# Substitutions in an antibody Fv against bacterial thioredoxin

Target, bacterial thioredoxin: MAQDITDASFQAEVIESSEPVLVDFWAPWCGPCRAVSPVLEEIASEHQLRVVKVNVDENQQTAAQYGVLSLPTMILFKDGVEAAKVIGAYPKKKLVAQLALGG

Starting Fv, numbered sequentially along its heavy (H:) and light (L:) chains: VH: QVQLVQSGAEVKKPGSSVKVSCKASGYGKYIYAINWVRQAPGQGLEWIGQIITNSGTTNYNAKFQGRVTITVDKSTTTAYMELSSLRSEDTAVYFCAGDVFAGDEVILAYWGQGTTVTVSS VL: DIQMTQSPSSLSASVGDRVTITCKASQDIDELLAWYQQKPGKAPKFLIYYASILNWGVPDRFSGSGSGTDFTLTISSLQPEDFATYFCQQSREYPLTFGQGTKLEIK

Here is the predicted structure of the unmutated complex.
Amino acid sequence: MAQDITDASFQAEVIESSEPVLVDFWAPWCGPCRAVSPVLEEIASEHQLRVVKVNVDENQQTAAQYGVLSLPTMILFKDGVEAAKVIGAYPKKKLVAQLALGG
Amino acid sequence: QVQLVQSGAEVKKPGSSVKVSCKASGYGKYIYAINWVRQAPGQGLEWIGQIITNSGTTNYNAKFQGRVTITVDKSTTTAYMELSSLRSEDTAVYFCAGDVFAGDEVILAYWGQGTTVTVSS
Amino acid sequence: DIQMTQSPSSLSASVGDRVTITCKASQDIDELLAWYQQKPGKAPKFLIYYASILNWGVPDRFSGSGSGTDFTLTISSLQPEDFATYFCQQSREYPLTFGQGTKLEIK
């Protein structure tokens, strides 16, 4: 179950996290965003990542801070730093590759 | 919800031009590209071209190169498609369609209602 | 240009039937294929992308499969509202091209 993260909680939950965090920027009206969400949960479980969700309609400061201009956008954070960025709702295998996650 | 609303039907003479508008409402700022697709009566779908909304970069089907211009006004979230030197075979319903993906694929996720353009003498 | 060829051009089936529509690309398009449903007088409705990923809100009786040049759309238990024309579309390269359509009629 992906945790919902807000503008207020992003620093503590993502940037200050001691574990890698996969951030899923999405919106309720975005069909492909919603279709990819369970795939991201599978990837996170398989690669020992924490997956969190940021609803861009409700959290515009975080979306702007990371230049989110199209949906879905996934950003993998390690030690508070962007390690990978994927834009688009790709199949699982392509998502794993683009997030630079080994098999 | 993202809605794409197109301008009304047009009747044109051969040799003239038509300019169809496509206004995004709601959360249209997240539309990566606006594509234009037409459908002649009883026919399939034909891609005309697209514009990447942030950069203004265009890609046109070579069939329409030289006759089509696609633009976007970011301040009104409105895209335009202008087709010149109209012929009777340009009679069709013209759709705009929004792609929310920024990647190698184009997925026409949101469609306008269509604009009927009739070209007759 | 990549040509997309659908089979059959039209199809009649009964409510509850399993229906399969095929789409063949003239060259390898990997999995860069989408499916659309269009009812008369309406704009196309986006169903499936990347050959097999179902858009949110699309009934789960719809499924897609394939890679390379051969693709299928399957409706596992046909419903009356599924009467429509179905189009595939490749996005491997410009220009984007569609199949000619498959008209599905309910007996």
């Amino acid at each position: 179950m992906a945790q919902d993260i807000t503008d207020a909680s992003f620093q503590a939950e993502v940037i200050e996290s001691s574990e890698p965090v996969l951030v899923d920027f999405w919106a309720p009206w975005c069909g492909p965003c919603r279709a990819v969400s369970p795939v991201l949960e599978e990837i996170a479980s398989e690669h020992q990542l924490r997956v969190v969700k940021v609803n861009v309609d409700e959290n515009q400061q975080t979306a702007a801070q990371y230049g989110v201009l199209s949906l879905p956008t996934m950003i993998l954070f390690k030690d508070g730093v962007e390690a990978a960025k994927v834009i688009g709702a790709y199949p699982k295998k392509k998502l794993v590759a683009q997030l630079a996650l080994g098999g | 919800q993202v809605q794409l609303v197109q301008s009304g039907a047009e009747v044109k003479k051969p040799g003239s031009s038509v300019k169809v508008s496509c206004k995004a409402s709601g959360y249209g700022k997240y539309i990566y590209a606006i594509n234009w697709v037409r459908q002649a009566p009883g026919q399939g779908l034909e891609w005309i071209g697209q514009i990447i909304t942030n950069s203004g970069t265009t890609n046109y089907n070579a069939k329409f190169q030289g006759r089509v211009t696609i633009t976007v006004d970011k301040s009104t979230t409105t895209a335009y498609m202008e087709l010149s030197s109209l012929r009777s075979e340009d009679t069709a319903v013209y759709f705009c369609a929004g792609d929310v993906f920024a990647g190698d694929e184009v997925i026409l996720a949101y469609w306008g209602q269509g604009t009927t353009v009739t070209v007759s003498s | 240009d990549i040509q997309m060829t659908q089979s059959p051009s039209s199809l009649s089936a009964s409510v509850g039937d399993r229906v399969t529509i095929t789409c063949k690309a003239s060259q390898d398009i990997d999995e860069l294929l989408a499916w659309y449903q269009q009812k008369p007088g309406k704009a196309p409705k986006f169903l499936i992308y990347y050959a097999s990923i179902l858009n949110w809100g699309v009934p789960d009786r719809f499924s897609g499969s394939g890679s390379g040049t051969d693709f299928t759309l399957t409706i596992s238990s046909l419903q009356p509202e599924d009467f429509a024309t179905y189009f595939c579309q490749q996005s491997r390269e410009y220009p984007l091209t569609f199949g000619q359509g498959t008209k599905l009629e309910i007996k």

All structures and binding effects here are model predictions, and experiments might show otherwise.

## The W29 patch and the light-chain face

The first variant was H:Y30N + H:Y110G + L:W56L. In the starting reference, H:Y30 lay against target residues W29, V56, L69 and L71 (target residues carry no prefix). H:Y110 touched W29 and hydrogen-bonded to its backbone, and L:W56 covered G31 and R34. Predicted binding was greatly reduced, and the complex could not be modelled reliably. Losing so much aromatic surface probably mattered, though no single substitution could be blamed.

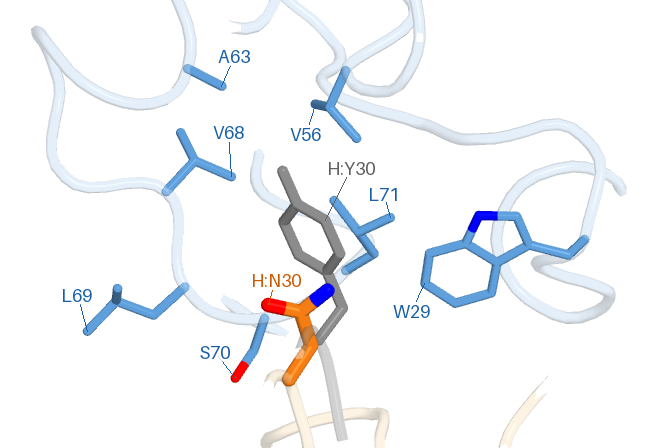
H:Y30N near W29, V56, L69 and L71, with the old side chain in gray, the new one in orange and target residues in blue. Throughout, dashed lines are the polar contacts of just the one model drawn; the description keeps to bonds found in a majority of the models.

L:Y49E replaced a framework tyrosine that rested on A89. This variant was predicted to bind far more weakly and had no dependable placement on the target. A carboxylate probably paid a high price for shedding water beside such a nonpolar surface.

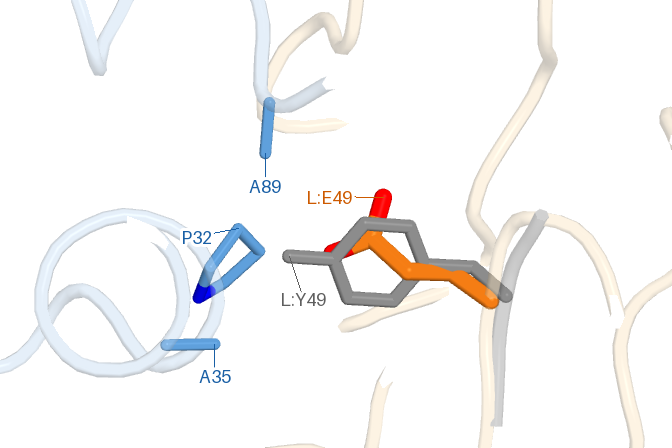
L:Y49E beside P32, A35 and A89.

H:Y30R changed only the CDR-H1 tyrosine that contacted W29, V56, L69 and L71. Predicted binding fell sharply, leaving the binding mode uncertain. A flexible, charged arginine was likely a poor replacement for a flat ring on this hydrophobic patch.

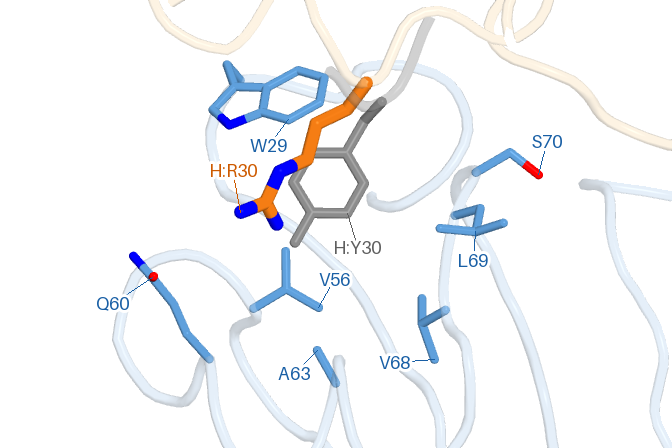
H:Y30R laid onto the reference pose, with W29, V56, V68 and L69.

Next door, H:K29Y replaced a lysine that only grazed Q60 and L69. Predicted binding was reduced, and no trustworthy complex emerged. The lysine's faint contacts did not explain this; an effect on the shape of CDR-H1 was one possibility.

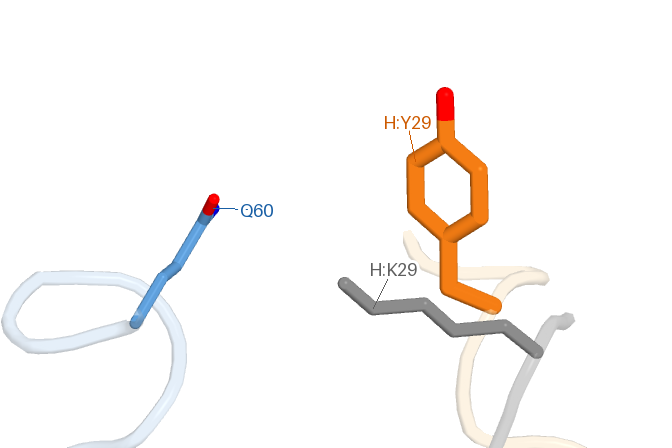
H:K29Y near Q60.

H:G103R + H:Y110L + L:Y50T altered a CDR-H3 glycine that brushed Y90, the tyrosine on W29, and a CDR-L2 tyrosine that lay against Y90 and P91 while hydrogen-bonding to K94. The variant was predicted to bind much more weakly, with no well-defined orientation. The lost rings, or a bulky cation introduced near K94, could have been responsible.

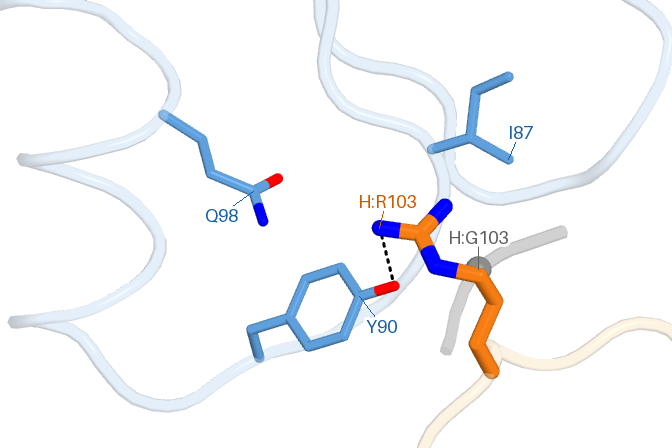
H:G103R with I87, Y90 and Q98.

## L:49 and H:101 around P32

L:Y49D put aspartate in place of the tyrosine on A89. Predicted binding was strongly reduced, and the model found no convincing arrangement. As with glutamate, the likely cause was an acid at a nonpolar site, together with loss of the ring.

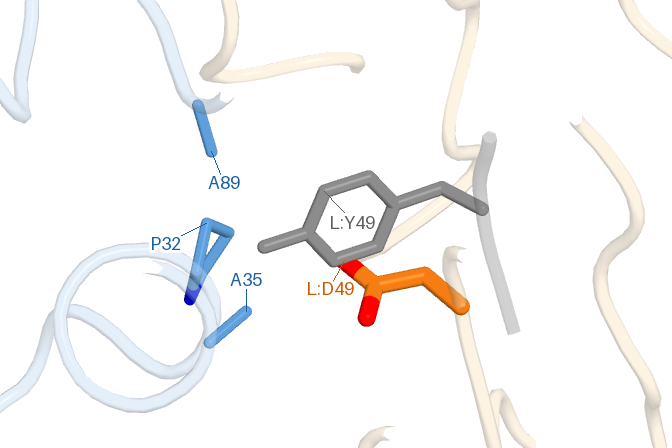
L:Y49D facing P32, A35 and A89.

L:Y49F removed just the hydroxyl from the same tyrosine on A89. Predicted binding improved, and this variant became the reference. The phenylalanine touched P32 as well as A89, although H:A102 drew away from I87. Taken with the acidic variants, this suggested that the site suited a wholly nonpolar ring.

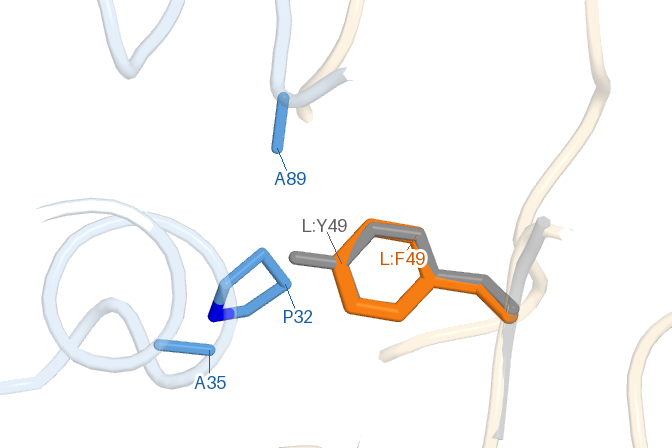
L:Y49F among P32, A35 and A89.

H:F101T shrank a CDR-H3 residue that, in this reference, contacted P32, L71, P72 and G88. The variant was predicted to bind more tightly and was carried forward, with L:Y49F, as the reference. Threonine kept only the P32 contact, but H:Y32 now met S70, and H:D104 settled against Y90 with a backbone hydrogen bond. The smaller side chain may have let the loops seat better, outweighing its own lost contacts.

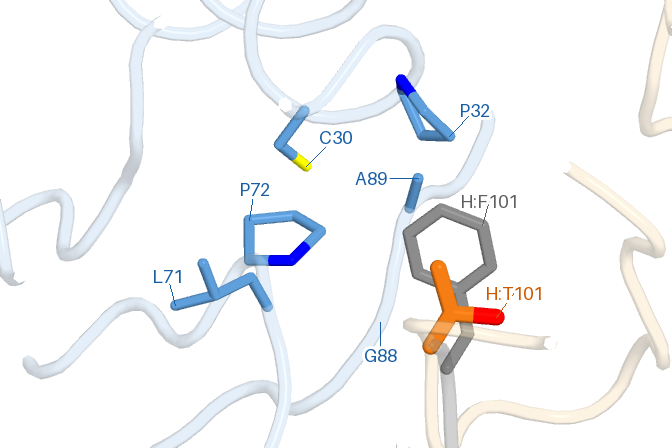
H:F101T with P32, L71, P72 and G88.

## The S70 loop and the P91 edge

H:Y32R replaced the CDR-H1 tyrosine that now rested on S70. Predicted binding was reduced. Arginine made no lasting contact, H:T101 left P32, and H:D104 lost its hold on Y90, although L:N55 reached G31. The ring may therefore have helped to position CDR-H3.

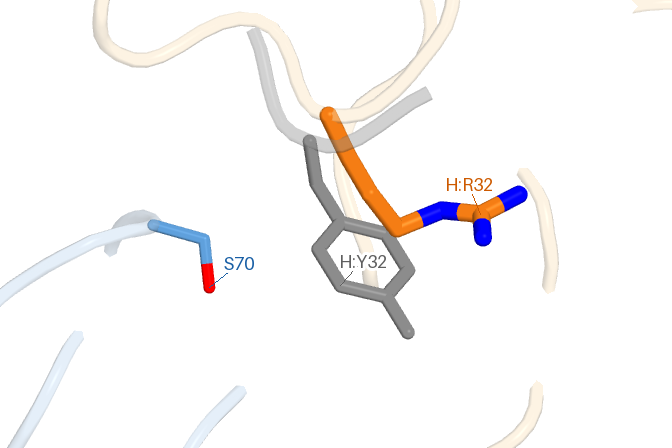
H:Y32R beside S70.

L:I53Y enlarged the CDR-L2 isoleucine that sat on P91. The model predicted weaker binding. Tyrosine kept P91, reached V39 and hydrogen-bonded to the K92 backbone, but the backbone hydrogen bond between H:D104 and Y90 disappeared. The extra bulk may have shifted the interface, gaining contacts at the edge at the expense of a more useful one.

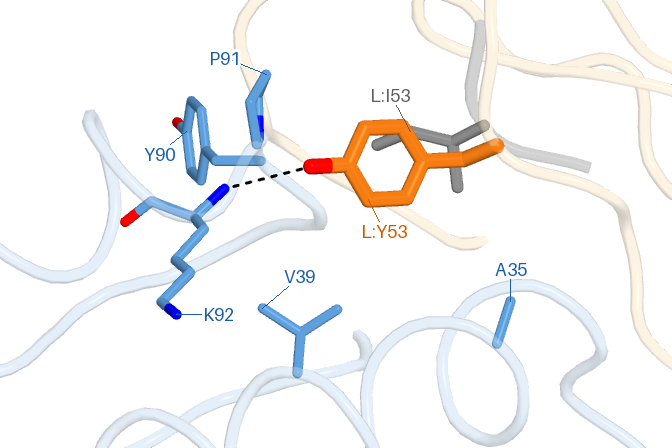
L:I53Y with V39, P91 and K92.

L:I53D swapped the same isoleucine on P91 for an acid. Predicted binding dropped steeply. Aspartate hardly reached P91, and H:D104 again lost its backbone bond to Y90, while H:Y30 gained L69. Both results at L:53 were consistent with a preference for a medium-sized hydrophobic side chain against the proline.

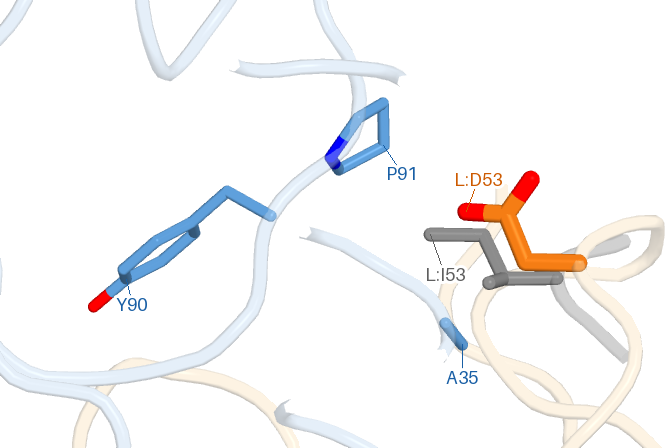
L:I53D near A35, Y90 and P91.

H:Y32E + L:E31Y + L:F49R changed the tyrosine on S70, a CDR-L1 glutamate that skimmed P91, and the phenylalanine now lying against P32, A35 and A89. Predicted binding was greatly reduced, and the Fv could not be placed with confidence. Charge at L:49 was a plausible cause, given the earlier acids, but the other substitutions may have contributed.

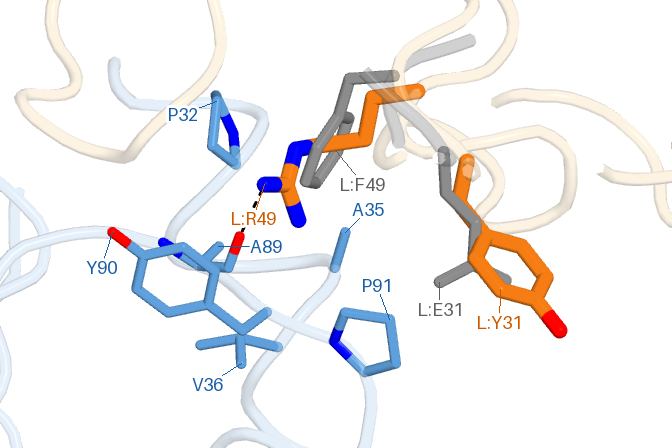
L:F49R and L:E31Y with P32, A35, A89 and P91.

## CDR-H3 and its neighbours

H:A102L enlarged an alanine that lay just within reach of S70 and I87. The variant was predicted to bind more weakly. Leucine contacted I87 and L:N55 gained G31, but H:Y32 came off S70 and H:T101 off P32. The larger side chain probably nudged the loop out of position.

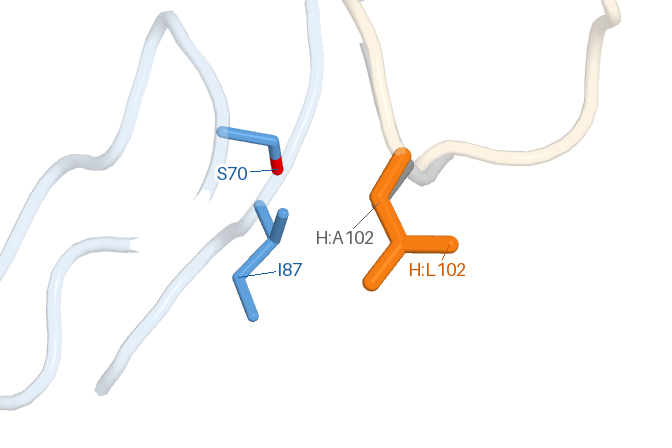
H:A102L with S70 and I87.

H:Y30K + H:A102D + H:G103D replaced the tyrosine on W29, V56, V68 and L71, the alanine near S70 and I87, and the glycine that lightly met I87, G88 and Y90. A large reduction in binding was predicted, with no reliable bound structure. Lysine at H:30 recalled the arginine variant, though the acids would also have been costly to bury.

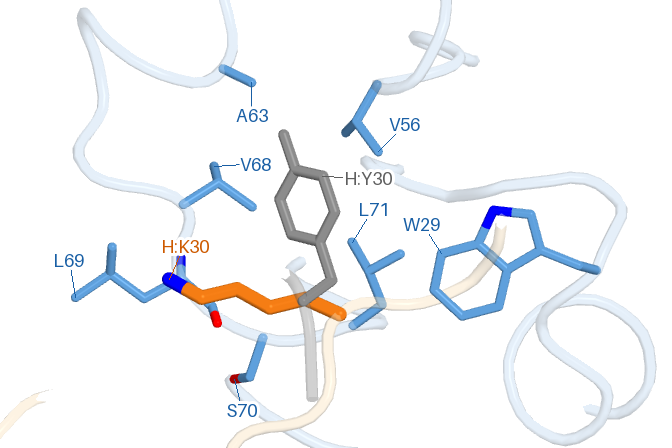
H:Y30K laid onto the reference pose, with W29, V56, V68 and L71.

In H:D104K + L:I53T + L:W56H, the aspartate being replaced had a salt bridge to K94 and both a contact and a backbone hydrogen bond with Y90. The isoleucine sat on P91, and the tryptophan on G31 and R34. Predicted binding was much reduced. H:K104 had no stable partner, L:T53 only brushed A35, and H:T101 lost P32. L:H56 kept the tryptophan's contacts and added a hydrogen bond to R34, while L:N55 gained G31. Charge reversal opposite K94 was a likely contributor, but was not tested alone.

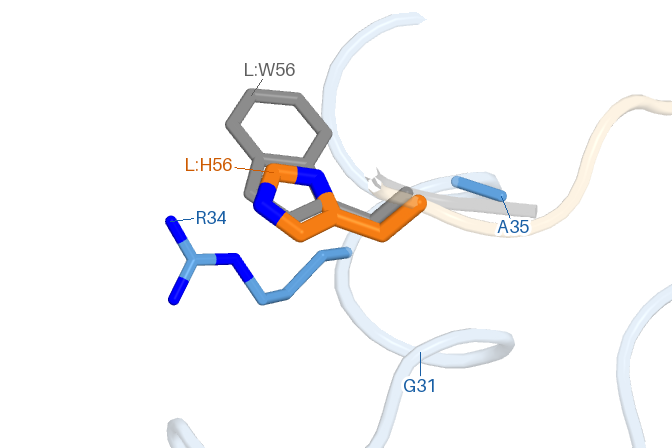
L:W56H against G31, R34 and A35.

H:N54Y + H:G103D + L:F49Y changed a CDR-H2 asparagine at the fringe of L69, the glycine near I87, G88 and Y90, and the phenylalanine on P32, A35 and A89. This variant was predicted to bind far more weakly. H:Y54 lay against L69, and H:D103 touched and hydrogen-bonded to Y90. However, L:Y49 retained only A89, H:T101 lost P32, and H:D104 lost its backbone bond to Y90. Undoing L:Y49F probably cost something, and replacing the glycine may have distorted the loop.

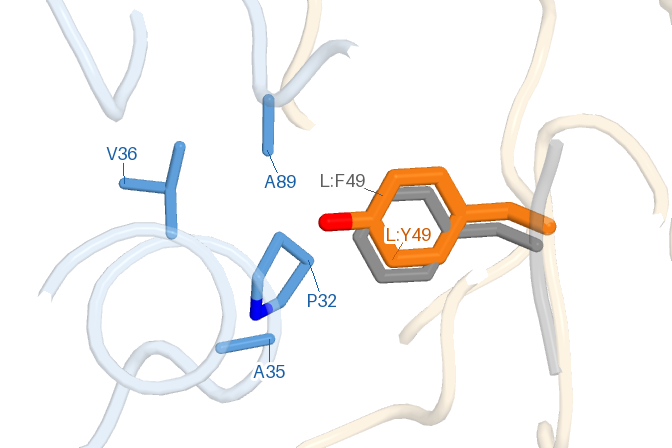
L:F49Y beside P32, A35 and A89.

## Heavy-chain contacts with L69 and W29

H:N54Y + H:A102G + H:Y110H altered the asparagine near L69, the alanine near S70 and I87, and the tyrosine that touched W29 and hydrogen-bonded to its backbone. Predicted binding was greatly improved, and all three substitutions passed into the new reference. H:Y54 and H:Y30 both gained L69, while H:G102 stayed in faint contact with S70 and I87. H:H110 remained on W29 without the hydrogen bond, and H:Y27 lost D57. Better coverage of L69 and a less crowded CDR-H3 may have helped. The credit could not be divided, and H:N54Y had also appeared in the preceding variant, whose predicted binding was much weaker.

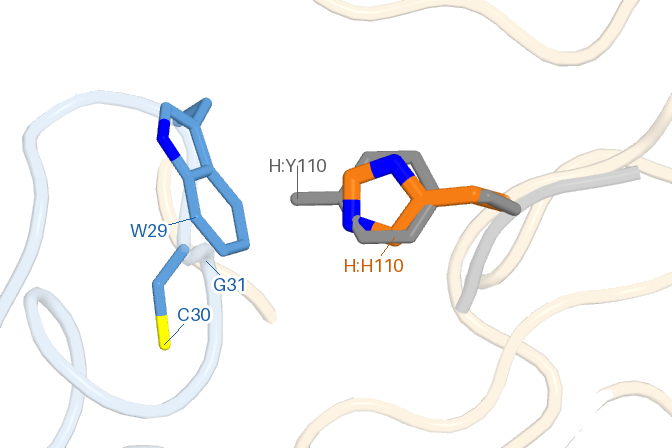
H:Y110H with W29, C30 and G31.

H:V100W enlarged a CDR-H3 valine that touched W29 and formed a backbone-to-backbone hydrogen bond with L71. Predicted binding was reduced. Tryptophan preserved both interactions, while H:Y27 regained D57 and H:Y30 lost L69. These small shifts did not clearly explain the result, although the indole may have crowded the residues around W29.

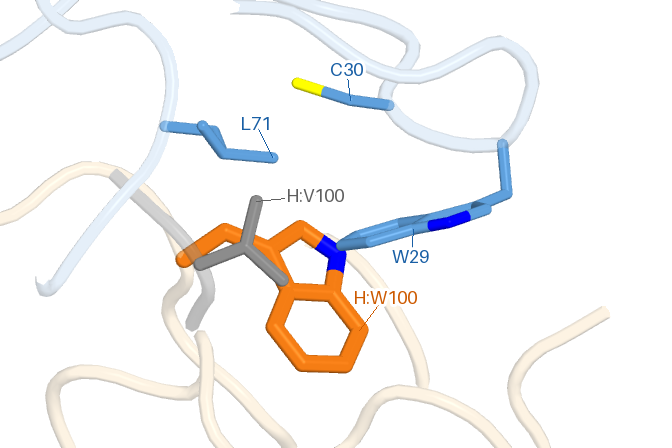
H:V100W with W29, C30 and L71.

## What the predictions favor on thioredoxin

The best design carried H:N54Y + H:F101T + H:A102G + H:Y110H + L:Y49F. It had a confidently modelled interface and was predicted to bind far more tightly than the starting Fv.

Final sequence: VH: QVQLVQSGAEVKKPGSSVKVSCKASGYGKYIYAINWVRQAPGQGLEWIGQIITYSGTTNYNAKFQGRVTITVDKSTTTAYMELSSLRSEDTAVYFCAGDVTGGDEVILAHWGQGTTVTVSS VL: DIQMTQSPSSLSASVGDRVTITCKASQDIDELLAWYQQKPGKAPKFLIFYASILNWGVPDRFSGSGSGTDFTLTISSLQPEDFATYFCQQSREYPLTFGQGTKLEIK

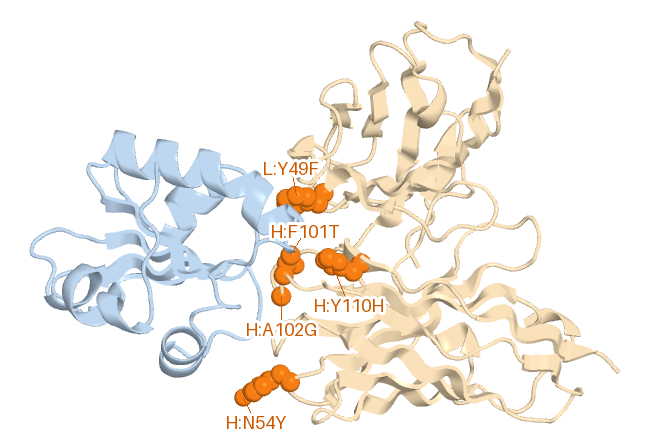
The whole final complex, with the target in pale blue, the binder in pale orange and side chains that differ from the start as orange spheres.

On the W29 and L69 side, the predictions favored aromatic cover. H:Y30 spanned W29, V56, V68, L69 and L71, flanked by H:Y32 on S70 and H:Y54 on L69. H:V2, H:Y27, H:V100 and H:H110 also gathered around W29, although the rings at H:54 and H:110 were never assessed by single substitutions.

In CDR-H3, the predictions favored compact residues: valine at H:100, threonine at H:101, and glycine or alanine at H:102. These accompanied backbone hydrogen bonds from H:V100 to L71, H:T101 to S70 and H:D104 to Y90. The best design also kept glycine at H:103 and the acid at H:104 that paired with K94.

On the light chain, the predictions favored phenylalanine at L:49 against P32, A35 and A89, and isoleucine at L:53 against P91. L:F46 on P32, L:Y50 on Y90, P91 and K94, and L:W56 on G31 and R34 completed that face.

The substitutions to avoid, by these predictions, were charges at H:30, H:32, L:49 and L:53, and added bulk at H:29, H:100, H:102 and L:53. Extra contacts at one position were a poor guide when they came with losses elsewhere in the interface.